Antibody variants against a nucleotidyltransferase domain protein

The target is a nucleotidyltransferase domain protein from Tepidimonas: MLGAVLRYEVESMDRDDILDTLRRQRALLAERFGVRAIALFGSQARGDATPSSDIDLLVELDPAHRTLRNYFQLRDHLQQALGSPVDMSTPDALKPAIRHRVQSEAIYA

Starting antibody Fv (each chain numbered sequentially, with H: for heavy, L: for light and no prefix for target residues): VH: QVQLVQSGAEVKKPGASVKVSCKASGYTFTDGYIHWVRQAPGQGLEWMGYISPKSGKAKYNEKFKGKATMTSDTSASTAYMELSSLRSDDTAVYYCARHSDSDYPGLAYWGQGTTVTVSS VL: DIVMTQSPSTLSASVGDRVTITCKASQSISLNLAWYQQKPGKAPKLLISDADYLQSGVPSRFSGSGSGTEFTLTISSLQPDDFATYFCQQDSGGRFTFGQGTKLEIK

Predicted starting complex, target first:
Amino acid sequence: MLGAVLRYEVESMDRDDILDTLRRQRALLAERFGVRAIALFGSQARGDATPSSDIDLLVELDPAHRTLRNYFQLRDHLQQALGSPVDMSTPDALKPAIRHRVQSEAIYA
Amino acid sequence: QVQLVQSGAEVKKPGASVKVSCKASGYTFTDGYIHWVRQAPGQGLEWMGYISPKSGKAKYNEKFKGKATMTSDTSASTAYMELSSLRSDDTAVYYCARHSDSDYPGLAYWGQGTTVTVSS
Amino acid sequence: DIVMTQSPSTLSASVGDRVTITCKASQSISLNLAWYQQKPGKAPKLLISDADYLQSGVPSRFSGSGSGTEFTLTISSLQPDDFATYFCQQDSGGRFTFGQGTKLEIK
């Protein structure tokens, strides 16, 4: 069985499922990955996602956890927990042109 | 205290249906999903699916699609699981369960289980 | 689907022993692993979430470790109340998978 292919063909989480999962993991995310805040944005937050859509997350990390190792470990963790590819952004990495739009549609967990 | 109380044991013949109830108390019913887990005699635990009382949406383990139907009644704070076209290998204990409080995953709250026996 | 394989399937031990139960996932599940205890005729009891987070009211002789694909549950000094069946469980995209169980029997 090809895990990645079959995972994308399985019924994916909707917005409420994603948010519920993130909220249930807040203690883990803060303690192990240094997450100060996490929000859903993009097509999942707007409600127009398709089954093939990535999950767009806005993540604020404490300074001690702002490393490439932690970033990839966190992304991999969230992909496993949510069962879909995850695209993580930090507030500082948002280009000014889109920052207001992303922040206005973000739904914090 | 969060509490899940299930309906009593059922004895059914092959081909019949059964509907197991799971009455929740001690929390706002729409705040938590209700999961269903079965355990055949002498066997391990098998996840069947869940119902979101808030949206009314259920998601199923593929093995149980077409066999199980999960619903809820918010006014009664009760989740239901119906099994159709029963066979002898549907004989099992069926549990409802709720995830832990919002900060930690895992199924922290369990009903007492409902034994369904399917025999001719 | 992610397959969870427990070892051993049955473990005989004496009161006071240190016992270890292993759970392996067919692919990485990061830290998304829970441990349950079940006694005959009773519902499962959640012992550990997130691989190593001990639930309230669970004795401190229970501990969990691991990440990725390999996880362990350890009982540091076995008590009579600990003879039971133990299950690991993963969660991926809201889909749960249980290991087949490890029956811990009195020697």

All structures and outcomes here are computed predictions, and none comes from an experiment.

1. H:Lys57 forms a salt bridge with Asp14. What does the swap H:Lys57Tyr do? Prediction: It scores below the starting design, which remains the parent sequence, the best so far and the basis for the next round. The variant cannot be placed reliably, but losing the charge pair is a plausible cost.

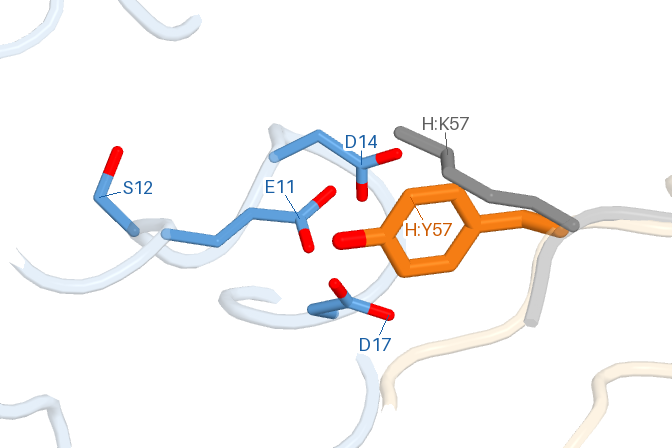
H:Lys57Tyr overlaid on the parent pose near Glu11, Ser12, Asp14 and Asp17, with the old side chain gray, the new one orange and target residues blue. Throughout, dashed lines are the polar contacts of just the one model drawn; a bond that most other predictions lack is treated as absent in the text.

2. H:Pro105, in CDR-H3, has no consistent target contact. How does H:Pro105Trp fare? Prediction: It is inferior by the score and is dropped. Its placement is uncertain; tryptophan may be too bulky here.

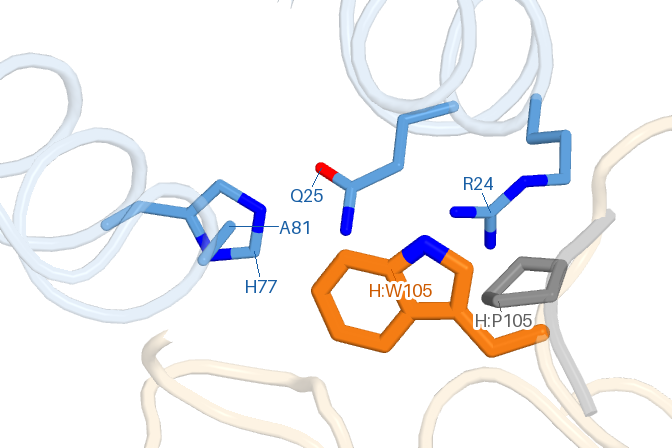
H:Pro105Trp overlaid on the parent pose near Arg24, Gln25, His77 and Ala81.

3. L:Asp91 only grazes Arg24, Gln80 and Ala81. What follows from L:Asp91Tyr? Prediction: Predicted affinity is lower, so aspartate stays. No dependable structure emerges, though a small acid may suit the neighborhood of Arg24 better than a large neutral ring.

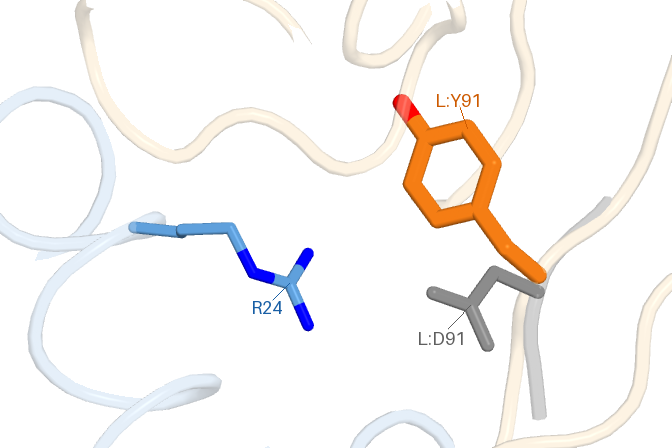
L:Asp91Tyr overlaid on the parent pose near Arg24.

4. H:Ser52, in CDR-H2, lacks a regular partner on the target. What about H:Ser52Asn? Prediction: It scores far above the parent sequence and is carried forward. Asparagine hydrogen-bonds to Asp16, probably because its amide reaches farther than serine's hydroxyl. Hydrogen bonds also appear from H:Tyr33 to the backbone of Asp16 and Asp17, and between the H:Ser100 backbone and Arg24.

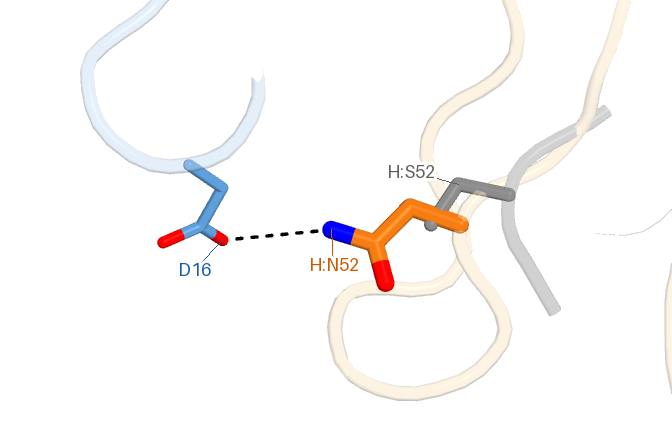
H:Ser52Asn beside Asp16.

5. L:Leu31 rests against Leu28 and Arg32. How does L:Leu31His compare? Prediction: The swap is predicted to impair binding greatly and is discarded. Its contacts cannot be assigned with confidence, but polar histidine probably matches Leu28 and the hydrocarbon stem of Arg32 poorly.

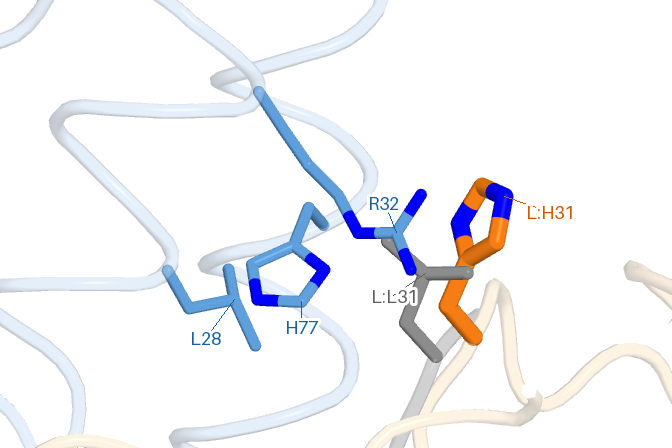
L:Leu31His with Leu28, Arg32 and His77.

6. H:His99 lies against Arg24. What happens with H:His99Leu? Prediction: It scores far below the parent sequence, so histidine stays. Leucine still touches Arg24, but H:Tyr33 loses its packing on Asp17 and its hydrogen bonds to the backbone of Asp16 and Asp17. A branched side chain may seat the heavy chain less well than a flat ring.

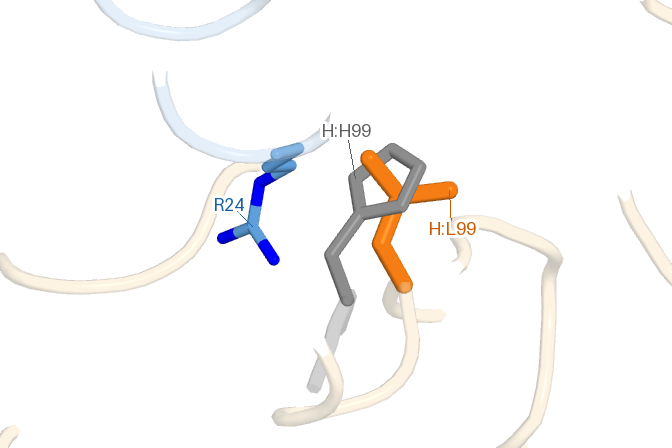
H:His99Leu beside Arg24.

7. H:Pro105 now leans on Arg24. What does H:Pro105Asn do? Prediction: The variant is superior by the score and becomes the parent sequence. Asparagine hydrogen-bonds to Arg24, both backbone to backbone and through its side chain, while the H:Ser100 bond to Arg24 disappears. It probably helps by offering a backbone NH and a polar amide, which proline lacks, without tryptophan's bulk.

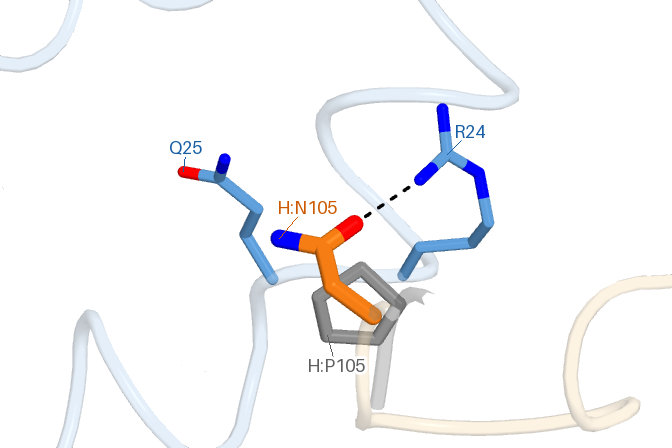
H:Pro105Asn with Arg24 and Gln25.

8. L:Ser30 hydrogen-bonds to His77 and sits against His77 and Gln80. How does L:Ser30Tyr fare? Prediction: Predicted affinity is much lower, and serine is retained. Tyrosine contacts Asp76, His77 and Gln80, and L:Ser92 gains a hydrogen bond to Gln80. The bond to His77 is lost, however, and the added bulk apparently cannot replace it.

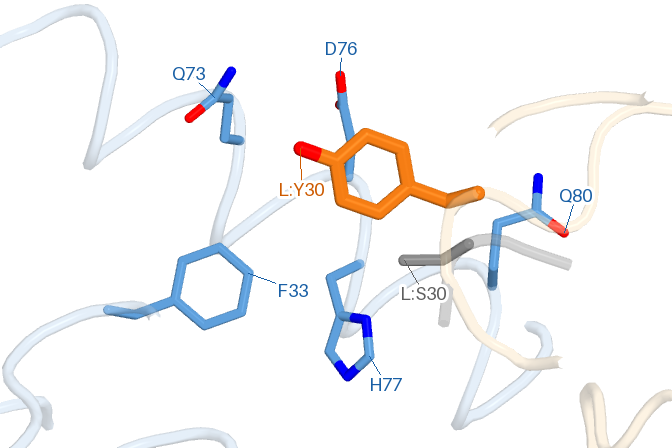
L:Ser30Tyr among Phe33, Gln73, Asp76, His77 and Gln80.

9. L:Gly93 makes backbone-to-backbone hydrogen bonds with Gln80 and Ala81. What comes of L:Gly93Met? Prediction: It scores below the parent sequence and is set aside. Methionine keeps those bonds and adds packing on Gly83, so the contacts do not explain the decline. The loop may need glycine's flexibility.

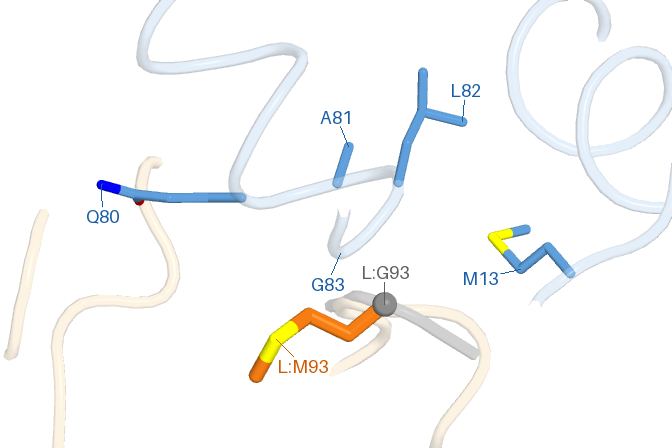
L:Gly93Met with Met13, Gln80, Ala81, Leu82 and Gly83.

10. L:Asp52 forms a salt bridge with Arg32. What is the effect of L:Asp52Ser? Prediction: The variant is far inferior by the score, so aspartate stays. Serine has no lasting target contact. Losing touch with Arg32 is the likely cost, despite a new hydrogen bond from L:Ser92 to the Gln80 backbone.

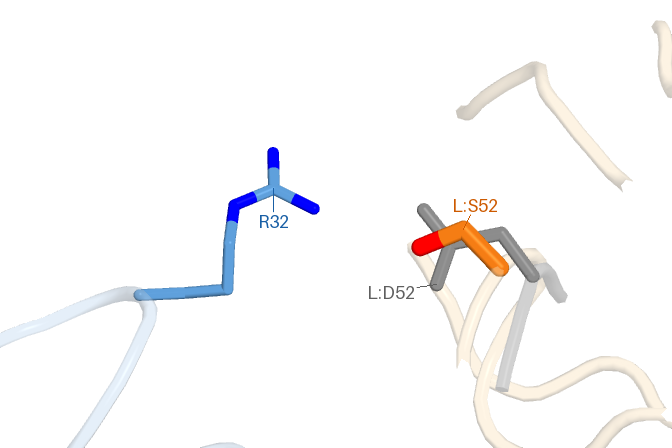
L:Asp52Ser near Arg32.

11. L:Asn32, in CDR-L1, hydrogen-bonds to Gln25 and touches Ala81. How does L:Asn32Leu compare? Prediction: The swap is predicted to improve binding and joins the parent sequence. Leucine gives up the Gln25 bond but nestles against His77, Gln80 and Ala81, while L:Ser92 gains a hydrogen bond to Gln80. Nonpolar packing along this helix seems to outweigh the lost polar contact.

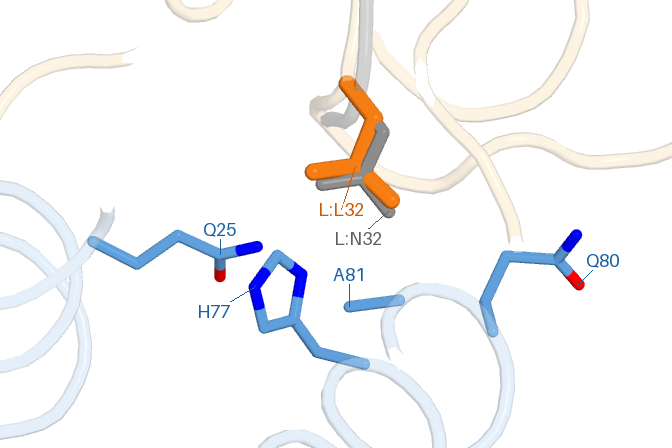
L:Asn32Leu with Gln25, His77, Gln80 and Ala81.

12. H:His99 now hydrogen-bonds to Arg24 as well as lying against it. What does H:His99Phe do? Prediction: It scores about level with the parent sequence, which is kept. Phenylalanine preserves the packing without the hydrogen bond, suggesting that the flat ring matters most.

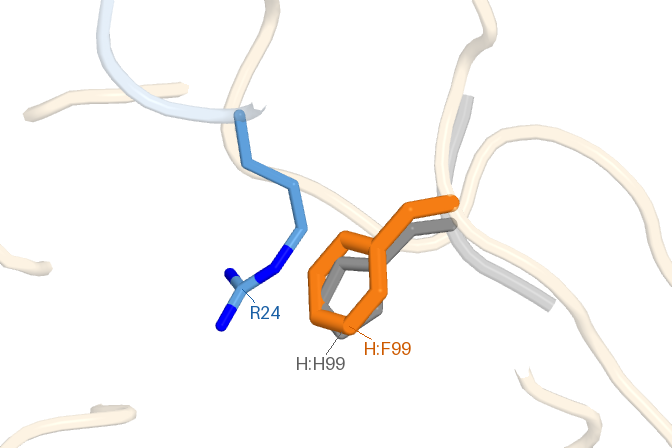
H:His99Phe beside Arg24.

13. With H:His99 still packed against and hydrogen-bonded to Arg24, what about H:His99Glu? Prediction: Predicted affinity is far lower, and the swap is dropped. Glutamate keeps the packing and forms a salt bridge with Arg24, and H:Tyr33 gains a hydrogen bond to Asp20. Yet H:Tyr33 loses its bonds to the backbone of Asp16 and Asp17, and H:Asn52 lets go of Asp16. As with leucine, removing the ring appears to unsettle nearby contacts.

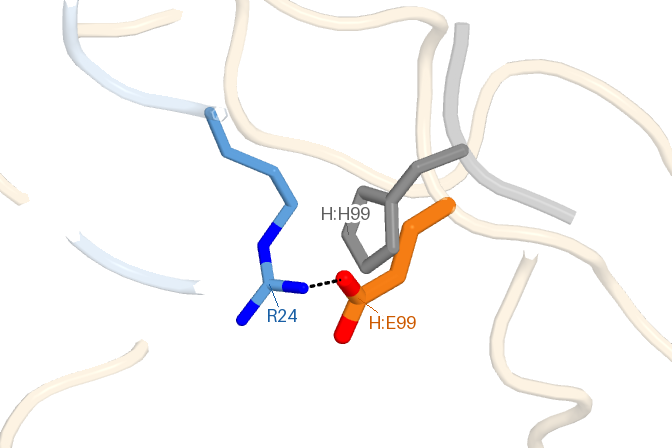
H:His99Glu beside Arg24.

14. H:Lys54 only brushes Asp16. What follows from H:Lys54Thr? Prediction: Predicted affinity is essentially unchanged, and lysine stays. Threonine has no consistent partner, while H:Glu62 picks up contact with Tyr8. Position H:54 probably contributes little.

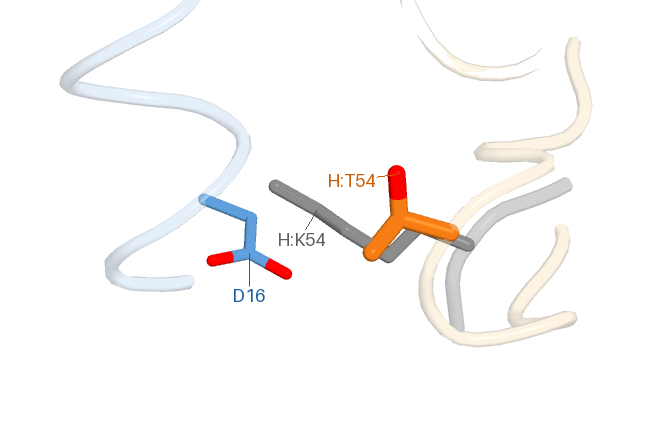
H:Lys54Thr near Asp16.

15. L:Asp52 retains its salt bridge with Arg32. How does L:Asp52Arg fare? Prediction: The variant is comparable by the score and is not adopted. Arginine packs against Arg32 despite their like charges, and L:Tyr53 gains packing on Leu28 and Glu31, plus a hydrogen bond to Glu31. These contacts, absent with serine, may offset the lost bridge.

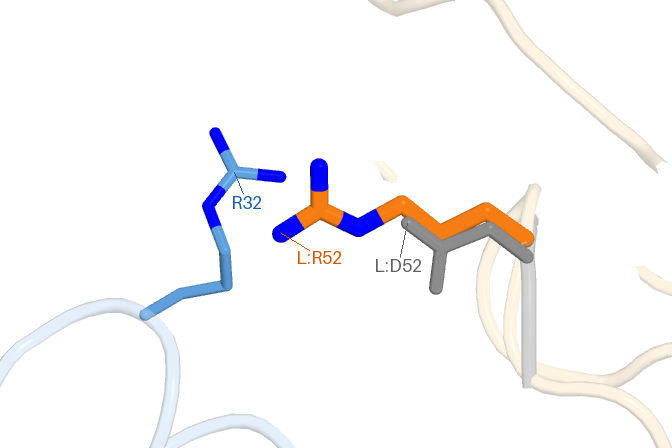
L:Asp52Arg beside Arg32.

16. L:Gly93 still bonds backbone to backbone with Gln80 and Ala81. What happens with L:Gly93Pro? Prediction: It is predicted to impair binding, so glycine remains. Proline touches Met13, Thr21 and Ala81 but loses the backbone bonds. The L:Asp91 salt bridge with Arg24 also goes, as do hydrogen bonds to Gln80 from L:Ser92 and the L:Ser28 backbone. Rigid and lacking an NH, proline probably reshapes the loop.

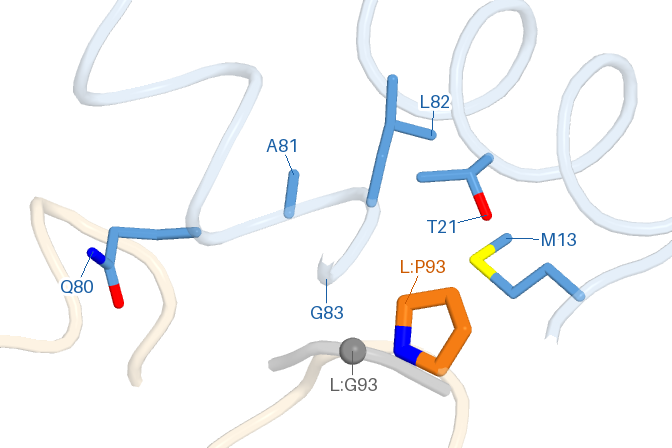
L:Gly93Pro among Met13, Thr21, Gln80, Ala81, Leu82 and Gly83.

17. H:Asp103 touches Arg26 and Ala27, with a salt bridge to the former and a backbone hydrogen bond to the latter. What does H:Asp103Ser do? Prediction: It scores about the same, and the parent sequence stands. Serine keeps only the packing on Arg26. The contacts do not explain why so little changes.

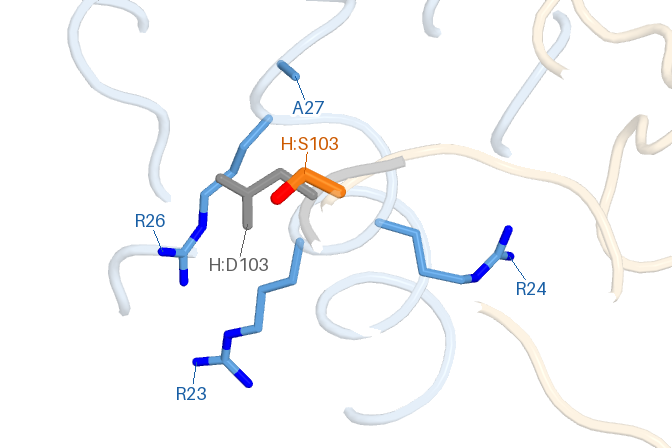
H:Asp103Ser with Arg23, Arg24, Arg26 and Ala27.

The best design overall carries H:Ser52Asn, H:Pro105Asn and L:Asn32Leu, scores far above the start and has a confidently modelled interface: VH: QVQLVQSGAEVKKPGASVKVSCKASGYTFTDGYIHWVRQAPGQGLEWMGYINPKSGKAKYNEKFKGKATMTSDTSASTAYMELSSLRSDDTAVYYCARHSDSDYNGLAYWGQGTTVTVSS VL: DIVMTQSPSTLSASVGDRVTITCKASQSISLLLAWYQQKPGKAPKLLISDADYLQSGVPSRFSGSGSGTEFTLTISSLQPDDFATYFCQQDSGGRFTFGQGTKLEIK

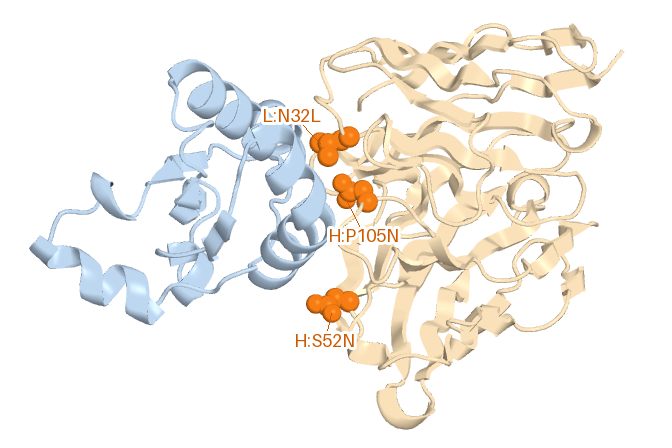
The final complex, with the target pale blue, the binder pale orange and side chains that differ from the start as orange spheres.

For the acidic patch at Asp14, Asp16 and Asp17, the predictions favor positive charges and hydrogen-bond donors, notably lysine at H:57 and asparagine at H:52. H:Tyr33, H:Tyr50 and H:Lys59 also engage this patch, though no round tests them. Around Arg24, the preferred residues are a flat ring at H:99, asparagine at H:105 and aspartate at L:91.

Along the helix bearing His77, Gln80 and Ala81, the predictions favor small, polar serine at L:30, nonpolar leucine at L:32 and flexible glycine at L:93. Near Leu28 and Arg32, they favor leucine at L:31 and a side chain at L:52 that stays in contact with Arg32.

They argue against leucine or glutamate at H:99, tryptophan at H:105, tyrosine at H:57, L:30 or L:91, histidine at L:31, serine at L:52, and methionine or proline at L:93. Threonine at H:54 and serine at H:103 are tolerated. Any added contact needs weighing against the neighboring contacts it disturbs.